# Substitutions in a minibinder against a Cytophagales addiction module component

The target is an addiction module component from Cytophagales.

Target sequence: MSAEKMEQALINAKDKLTKLNIEEQLVSEIEWCLGSYTHDHNPAGLYEKGEQAKTALESYKKDNPRKVSKKLLDDLSKALKAQ

Starting binder sequence: MKIKKYDRKKAFELVKKAGYSYEDYEENEIEAIEVTNEKGNVLLVVDTGYEVDAYRLNGDELEFVVQMDDEGSVDALIENLKLIYEMFEKLEAQ

Backbone model:
Amino acid sequence: MSAEKMEQALINAKDKLTKLNIEEQLVSEIEWCLGSYTHDHNPAGLYEKGEQAKTALESYKKDNPRKVSKKLLDDLSKALKAQ
Amino acid sequence: MKIKKYDRKKAFELVKKAGYSYEDYEENEIEAIEVTNEKGNVLLVVDTGYEVDAYRLNGDELEFVVQMDDEGSVDALIENLKLIYEMFEKLEAQ
């Protein structure tokens, strides 16, 4: 349940990063971690990348408040806290 | 100051057309008001439940003015005009 919440929040964060065309390396790492989680059911990588995605999107939102919703960041934060 | 509820569907279409992050929200999750001050300046104020955005409204075109933290609802904004006055101050500073 909470790992699935983290997975969904991380997918949404990855999609936003891709749409913004930022953090290409982080996007690739997220995709790898999502695929790995599907096979080995170890969510540790999801939480690690979730923290990195949150930091990147918060930094981006500071200068671009209309491009990243607070809803997306809040969902990501809630998933990380449920770890 | 003149305040009226703005059609939710129209507001949603306008903000998405302007290329903002409203794709993360559903139409029924937002509320909107149109506010006209005594100088005739018009704002569209959109509350998502997470943030409140103010836009200069000119016909169907929006120009972003300011984003503020959500105060709970558009009804709360109407009851407490402090944030609405701040929005117009930001508009005039542009």

None of these binders has been made or assayed, and all structures and binding effects are computed predictions.

## The binder's Tyr50 loop and helix 2

Round 1 applies Glu23Asp/Tyr50Gln to the starting binder. Glu23, in helix 2, forms salt bridges with target Lys16 and Lys19, while the loop residue Tyr50 rests against target Lys70, Lys71 and Asp74. The pair weakens predicted binding and is dropped. The variant cannot be placed reliably on the target, but a shorter acid may reach the lysines less easily, and glutamine lacks tyrosine's broad packing face.

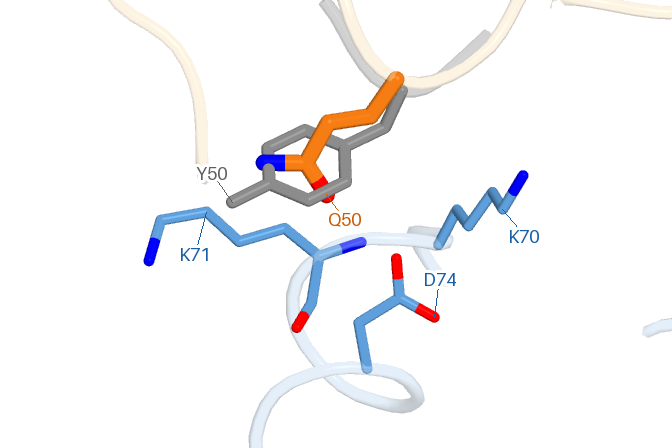
Binder Tyr50Gln is shown with the old side chain in gray, the new one in orange, and target Lys70, Lys71 and Asp74 in blue. Throughout, dashed lines are the polar contacts of just the one model drawn; the discussion ignores those that don't recur across predictions.

Round 2 makes Tyr25Glu/Tyr50Thr. Binder Tyr25 lies in a loop against target Ser69 and Lys71, sharing that lysine with Tyr50. The computed verdict is greatly reduced binding, and the starting sequence remains the working design. No dependable binding geometry emerges. Aromatic rings can lie along the hydrocarbon part of a lysine, so removing both may leave target Lys71 poorly supported.

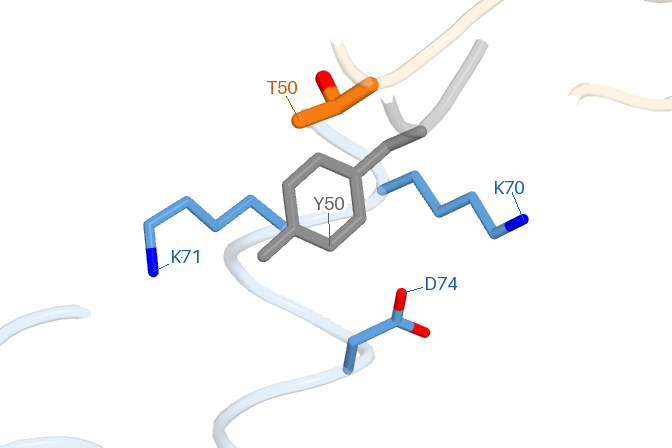
Binder Tyr50Thr is shown with target Lys70, Lys71 and Asp74.

## Helix 2 and its flanking loops

Round 3 introduces Tyr20Asp/Leu81Gly. Binder Tyr20, in helix 2, leans on target Arg66, whereas Leu81, in helix 4, has no lasting contact with the target. Here the substitutions raise predicted binding, and both enter the working design. Asp20 forms a salt bridge with target Lys67 and a backbone-to-backbone hydrogen bond with target Arg66. Binder Tyr55 now meets that arginine, although binder Asp69 loses its salt bridge to target Lys70. A smaller polar residue may suit this basic loop better than tyrosine, but an indirect effect of Gly81 cannot be excluded.

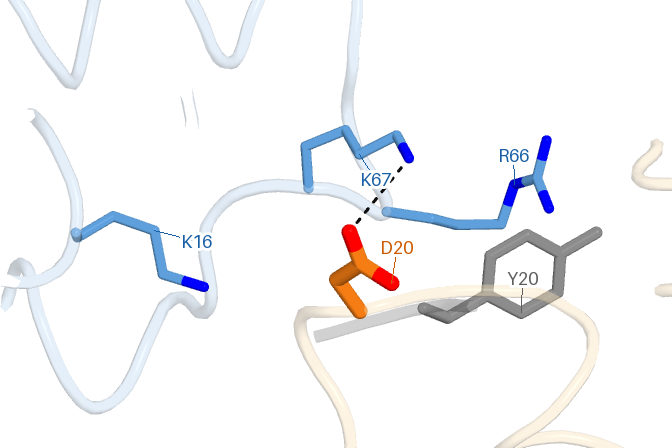
Binder Tyr20Asp is shown with target Lys16, Arg66 and Lys67.

Round 4 makes Gly19Glu/Ser21Gln. Binder Gly19, in a loop, only grazes target Arg66; Ser21, in helix 2, hydrogen-bonds to that residue's backbone and touches target Val68 and Ser69. There is reason to expect that the pair makes binding stronger, and it is carried forward. Glu19 lies against target Arg66 and forms a salt bridge, a plausible source of the gain, while Gln21 keeps the bond between the backbones. Binder Asp24 also gains a salt bridge to target Lys16, and binder Tyr50 a hydrogen bond to target Asp74.

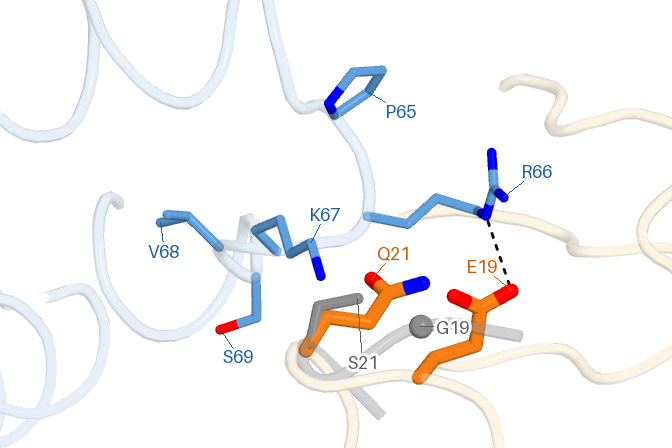
Binder Gly19Glu/Ser21Gln is shown with the target segment from Pro65 to Ser69.

Round 5 tries Glu23Lys/Glu29Phe. Binder Glu23 pairs with target Lys16 and Lys19, and the loop residue Glu29 with target Lys71. The change sharply weakens predicted binding and is discarded. The modelled complex is too uncertain to assign contacts, but a positive charge facing lysines, together with the loss of both acids, probably spoils the charge match.

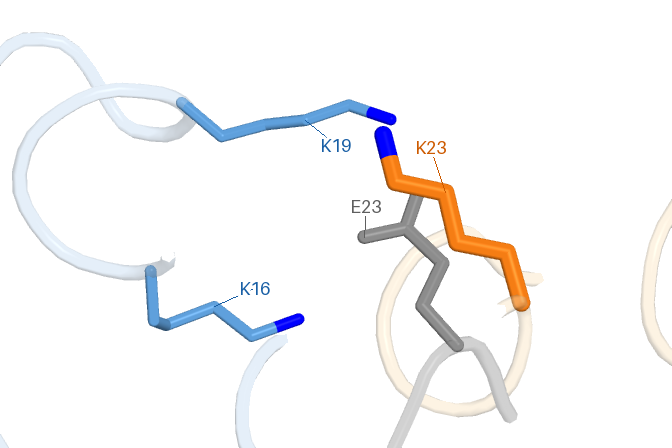
Binder Glu23Lys is overlaid on the earlier design's pose, with target Lys16 and Lys19.

## The loop at target Lys70, strand 5 and the binder scaffold

Round 6 makes Tyr50Asp/Glu51Tyr. Binder Tyr50 covers target Lys70 and Lys71 and hydrogen-bonds to target Asp74; Glu51 touches target Lys70 and forms a salt bridge with target Lys61. The predicted verdict is much reduced binding, so neither is kept. No trustworthy placement results. Aspartate may be too small to replace the ring and may repel target Asp74.

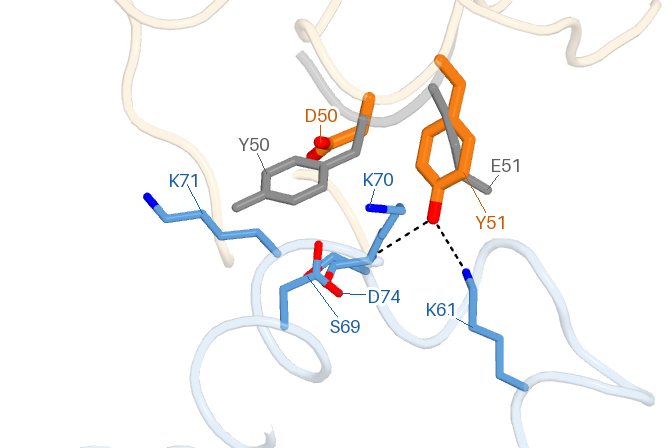
Binder Tyr50Asp/Glu51Tyr is shown with target Lys61, Ser69, Lys70, Lys71 and Asp74.

Round 7 applies Tyr50Ser/Phe64Glu, replacing the same tyrosine and a strand 5 ring that sits against target Arg66. Here the pair lowers modelled binding substantially and is set aside. Ser50 reaches only target Lys70, and Glu64 makes no persistent contact despite a charge that could complement arginine. Binder Val65 touches target Arg66 instead, but apparently cannot make up for the lost aromatic surfaces.

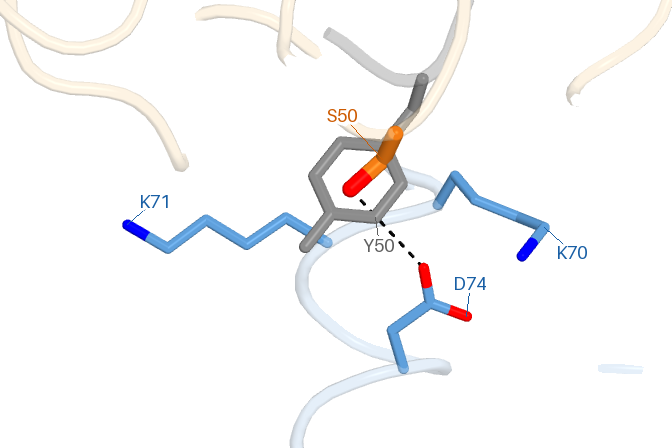
Binder Tyr50Ser is shown with target Lys70, Lys71 and Asp74.

Round 8 introduces Glu27Ala/Tyr85Arg, in a binder loop and helix 4, where neither original residue consistently touches the target. There is reason to expect that binding becomes neither stronger nor weaker, and the working design stands. The new side chains also stay out of the interface, which likely explains the result.

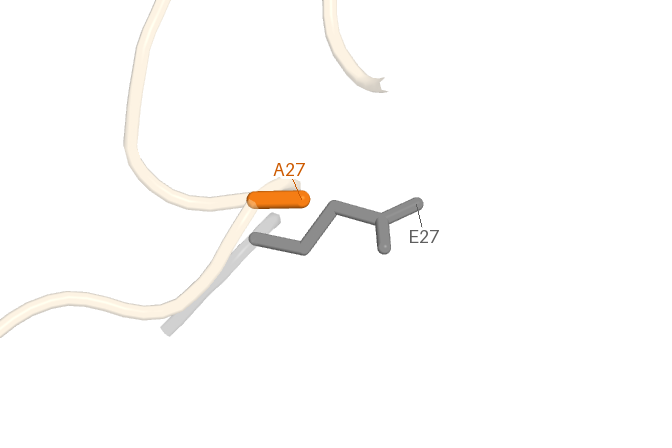
Binder Glu27Ala is shown, with no target residue near enough to draw.

Round 9 makes Val35Ala/Glu86Ala, in binder strand 2 and helix 4, again at positions without stable target contacts. The pair has essentially no effect on predicted binding and is not retained. Neither alanine engages the target, suggesting that the interface depends little on these side chains.

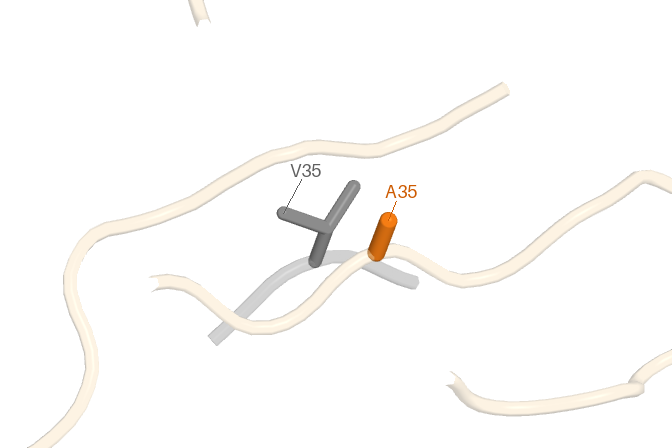
Binder Val35Ala is shown, with no target residue within drawing range.

Round 10 tries Phe64Tyr/Asp69Glu. Binder Phe64 rests on target Arg66, and the loop residue Asp69 forms a salt bridge with target Lys70 in the current model. The computed verdict is roughly unchanged binding, and the original residues stay. Tyr64 preserves the packing, while Glu69 loses the bridge. Either ring seems adequate at position 64, and the bridge may contribute little.

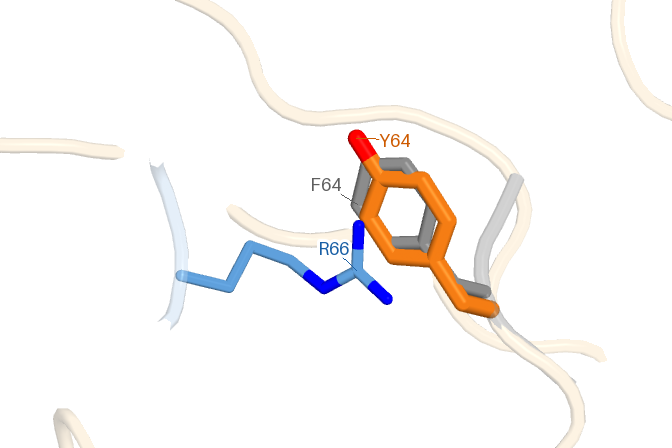
Binder Phe64Tyr is shown with target Arg66.

## The target segment from Pro65 to Leu72

Round 11 makes Asp24Asn/Gln67His. Binder Asp24, in helix 2, forms a salt bridge with target Lys16 and hydrogen bonds with target Ser69 and Lys71; Gln67, in strand 5, brushes target Pro65 and Arg66. Here the substitutions lower predicted binding steeply and are rejected. Asn24 loses the salt bridge and the bond to the backbone of target Ser69, while His67 settles against the proline and arginine. Because asparagine nearly matches aspartate in shape, the missing charge is a likely cause, though His67 may share responsibility.

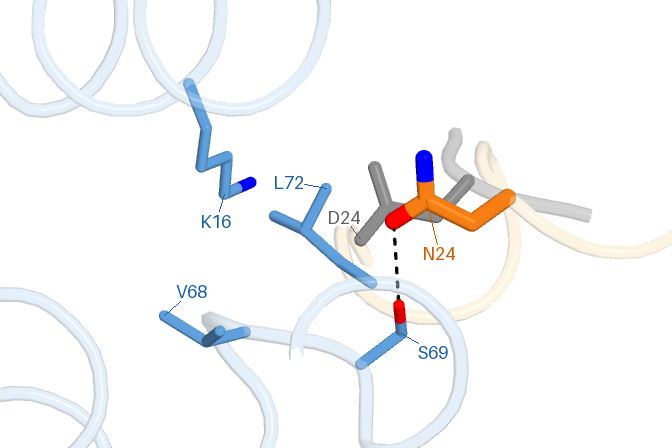
Binder Asp24Asn is shown with target Lys16, Val68, Ser69 and Leu72.

Round 12 applies Gln21Asn/Glu51Tyr. Binder Gln21 shares a backbone hydrogen bond with target Arg66 and touches target Ser69, while Glu51 contacts target Lys61 and Lys70. There is reason to expect that the pair makes binding far weaker, and it is dropped. The binding arrangement is unresolved, so contacts cannot show whether the shorter amide or the replacement of an acid by a bulky ring matters more.

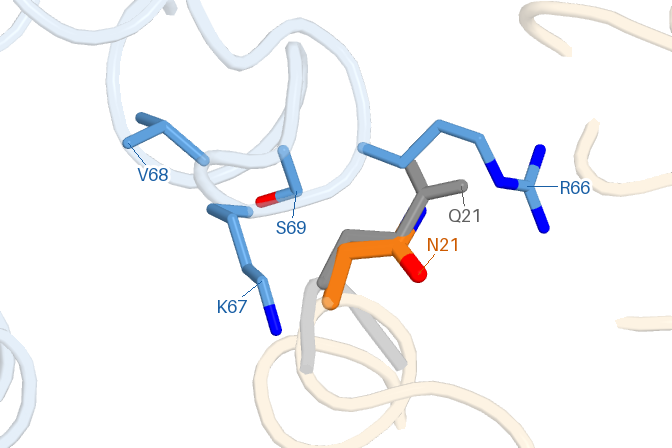
Binder Gln21Asn is shown with target Arg66, Lys67, Val68 and Ser69.

Round 13 introduces Val52Leu/Met68Tyr in binder strands 4 and 5, where neither residue has a sustained target contact. The pair improves predicted binding and joins the working design. The new side chains remain outside the interface, but their neighbours adjust. Binder Glu51 and Asp69 form hydrogen bonds with target Lys70, in place of packing and a salt bridge respectively, and binder Asp24 reaches target Leu72. Repacking within the binder may position these residues better; no direct contact explains the gain.

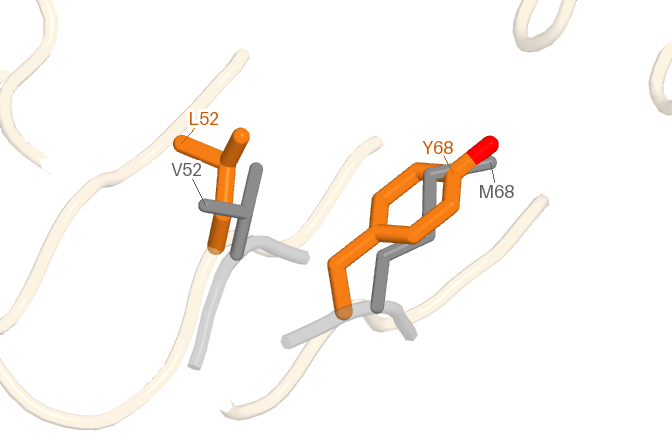
Binder Val52Leu/Met68Tyr is shown, with no target residue close enough to include.

Round 14 makes Glu19Lys/Glu29Ile, replacing binder acids that form salt bridges with target Arg66 and Lys71 respectively. The predicted verdict is severely reduced binding, and both glutamates stay. Binder Lys19 offers only a backbone hydrogen bond to target Arg66, and Ile29 disengages. The binder shifts, with its Tyr22 taking over the backbone pairing from Gln21. The acids therefore may help hold helix 2 in register.

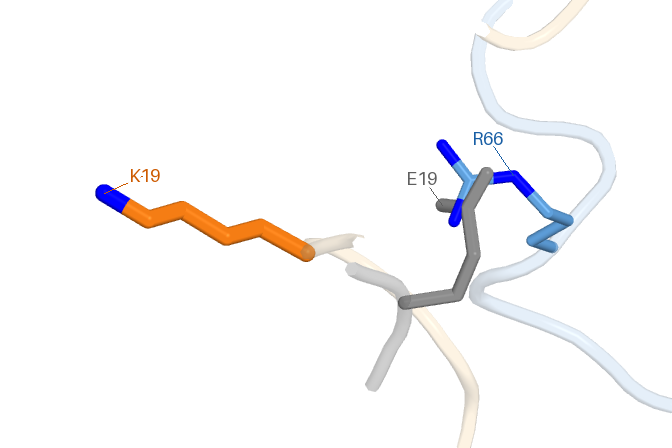
Binder Glu19Lys is shown with target Arg66, with the old binder overlaid on the new pose.

Round 15 tries Asp24Thr/Glu51Tyr. Binder Asp24 contacts target Lys16, Ser69, Lys71 and Leu72, and Glu51 hydrogen-bonds to the backbone of target Lys70. Here the pair lowers predicted binding and is not adopted. Thr24 keeps much of the packing but, like asparagine, loses the links to target Lys16 and the Ser69 backbone. Tyr51 lies against target Lys70 without a hydrogen bond. The result fits a preference for a carboxylate at position 24, although either substitution could be costly.

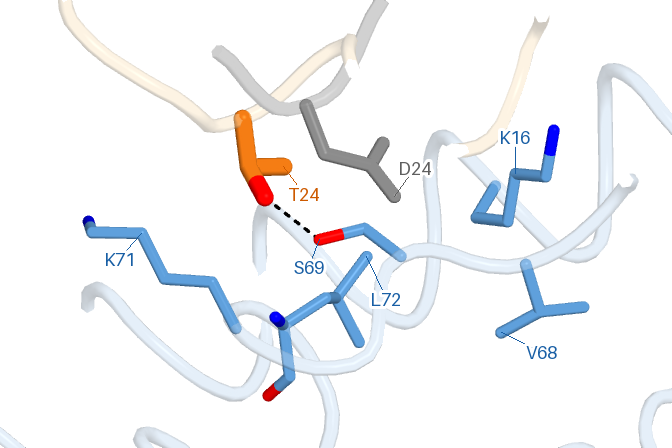
Binder Asp24Thr is shown with target Lys16, Val68, Ser69, Lys71 and Leu72.

## Contacts around target Arg66, Asp74 and Lys16

Round 16 applies Glu19Gly/Tyr50Glu. Binder Glu19 pairs with target Arg66, and Tyr50 spans target Lys70, Lys71 and Asp74. There is reason to expect that the change makes binding much weaker, so it is discarded. Gly19 scarcely reaches the arginine, and Glu50 still touches the lysines but brings its negative charge close to target Asp74. The lost salt bridge and the new repulsion probably both count, so an added acid need not suit even a largely basic surface.

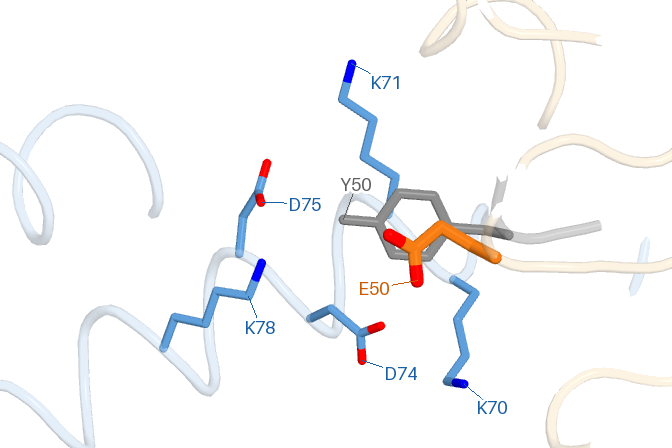
Binder Tyr50Glu is shown with target Lys70, Lys71, Asp74, Asp75 and Lys78.

Round 17 makes Glu19Trp/Glu23Gln, exchanging the binder acid paired with target Arg66 and the one paired with target Lys16 and Lys19. The pair greatly weakens modelled binding and is left out. Trp19 lies against target Arg66 and Gln23 against target Lys19, but neither can form a salt bridge. Binder Gln21, Asp53 and Tyr55 gain polar contacts with the arginine, which seem insufficient to offset the missing charges.

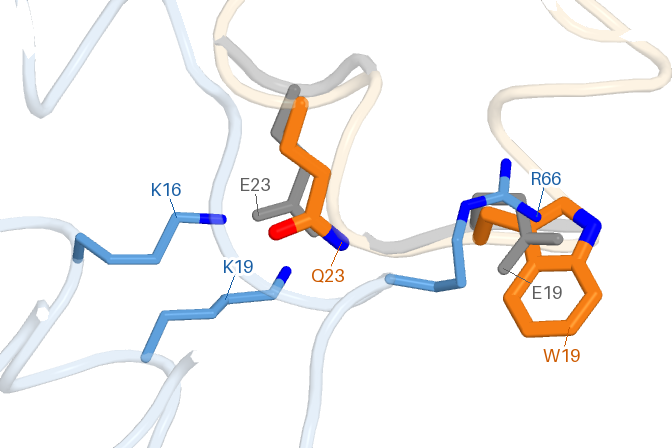
Binder Glu19Trp/Glu23Gln is shown with target Lys16, Lys19 and Arg66.

Round 18 introduces Gln21Thr/Tyr50Arg. Binder Gln21 pairs its backbone with that of target Arg66, and Tyr50 hydrogen-bonds to target Asp74 while covering target Lys70 and Lys71. The computed verdict is strongly reduced binding, and the working design is unchanged. Thr21 touches target Arg66 through Ser69 but loses the backbone bond, perhaps because its branched side chain fits the helix poorly. Arg50 gains a salt bridge to target Asp74 yet approaches target Lys78, where repulsion may cancel the benefit.

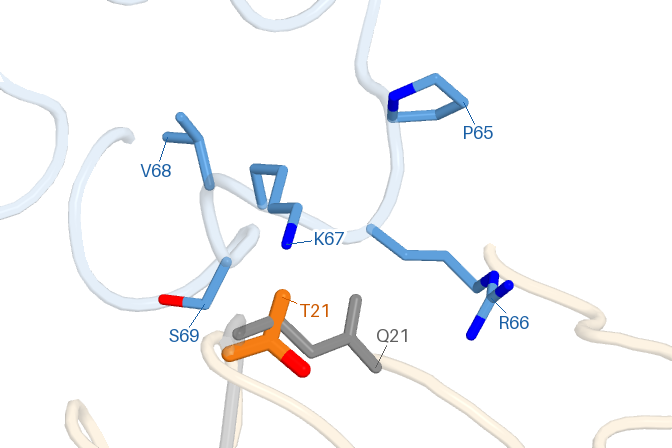
Binder Gln21Thr is shown with the target segment from Pro65 to Ser69.

Round 19 makes Asp20Gln/Glu79Lys. Binder Asp20 has a salt bridge with target Lys67 and a backbone hydrogen bond to target Lys16; Glu79, in helix 3, has no regular target contact. Here the substitutions raise predicted binding, and both are kept. Gln20 retains the backbone bond and lies against target Lys67 without the bridge, while Lys79 stays unengaged. Binder Asp24 gains packing with target Lys16 but loses its bond to target Lys71, and binder Glu23 releases target Lys19. These contacts do not clearly explain the gain, though they suggest that position 20 needs no charge.

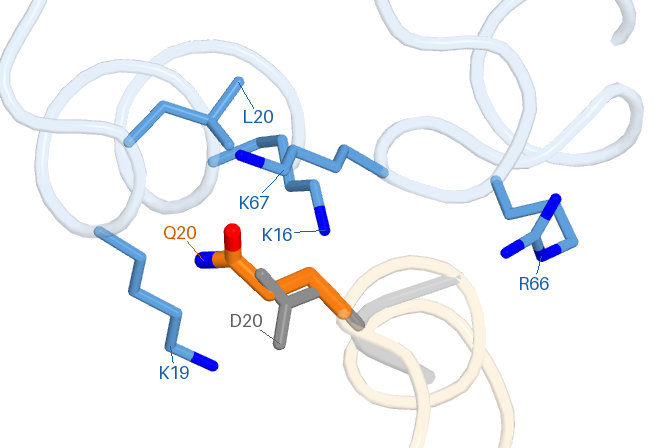
Binder Asp20Gln is shown with target Lys16, Lys19, Leu20, Arg66 and Lys67.

## The interface as a whole

The best design is the product of round 19 and carries Gly19Glu/Tyr20Gln/Ser21Gln/Val52Leu/Met68Tyr/Glu79Lys/Leu81Gly. It is predicted to bind far better than the starting binder, and its interface is modelled with confidence.

Final binder sequence: MKIKKYDRKKAFELVKKAEQQYEDYEENEIEAIEVTNEKGNVLLVVDTGYELDAYRLNGDELEFVVQYDDEGSVDALIKNGKLIYEMFEKLEAQ

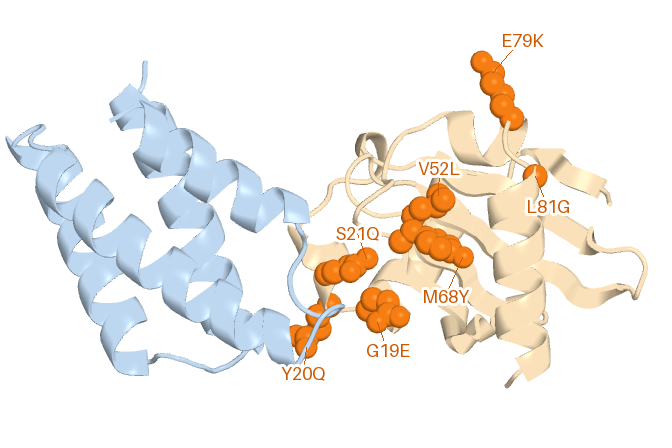
The whole final complex is shown with the target in pale blue, the binder in pale orange, and side chains that differ from the start as orange spheres.

The predictions favor a binder that meets this basic surface with well-placed acids: Glu19 at target Arg66, Glu23 and Asp24 at target Lys16, and Glu29 at target Lys71. Binder Asp24 also hydrogen-bonds to both the side chain and backbone of target Ser69. Glutamine is favored at binder positions 20 and 21, where the backbone supplies hydrogen bonds and the residues lie along the target loop. Since substitutions come in pairs, each single-position preference is an inference.

The models also favor aromatic rings against the long basic side chains: binder Tyr25 at target Lys71, phenylalanine or tyrosine at position 64 against target Arg66, and Tyr50 across target Lys70 and Lys71. Neutral Tyr50 appears well suited to its patch of mixed charge, where it can hydrogen-bond to target Asp74 without repelling a neighbour. Binder Glu51 and Asp69 complete the interface at target Lys70, possibly helped from behind by Leu52 and Tyr68.

The predictions disfavor neutralizing or reversing the acids at binder positions 19, 23, 24 and 29, placing asparagine or threonine at 21, placing tyrosine at 51, and exchanging Tyr50 for a smaller polar or a charged side chain.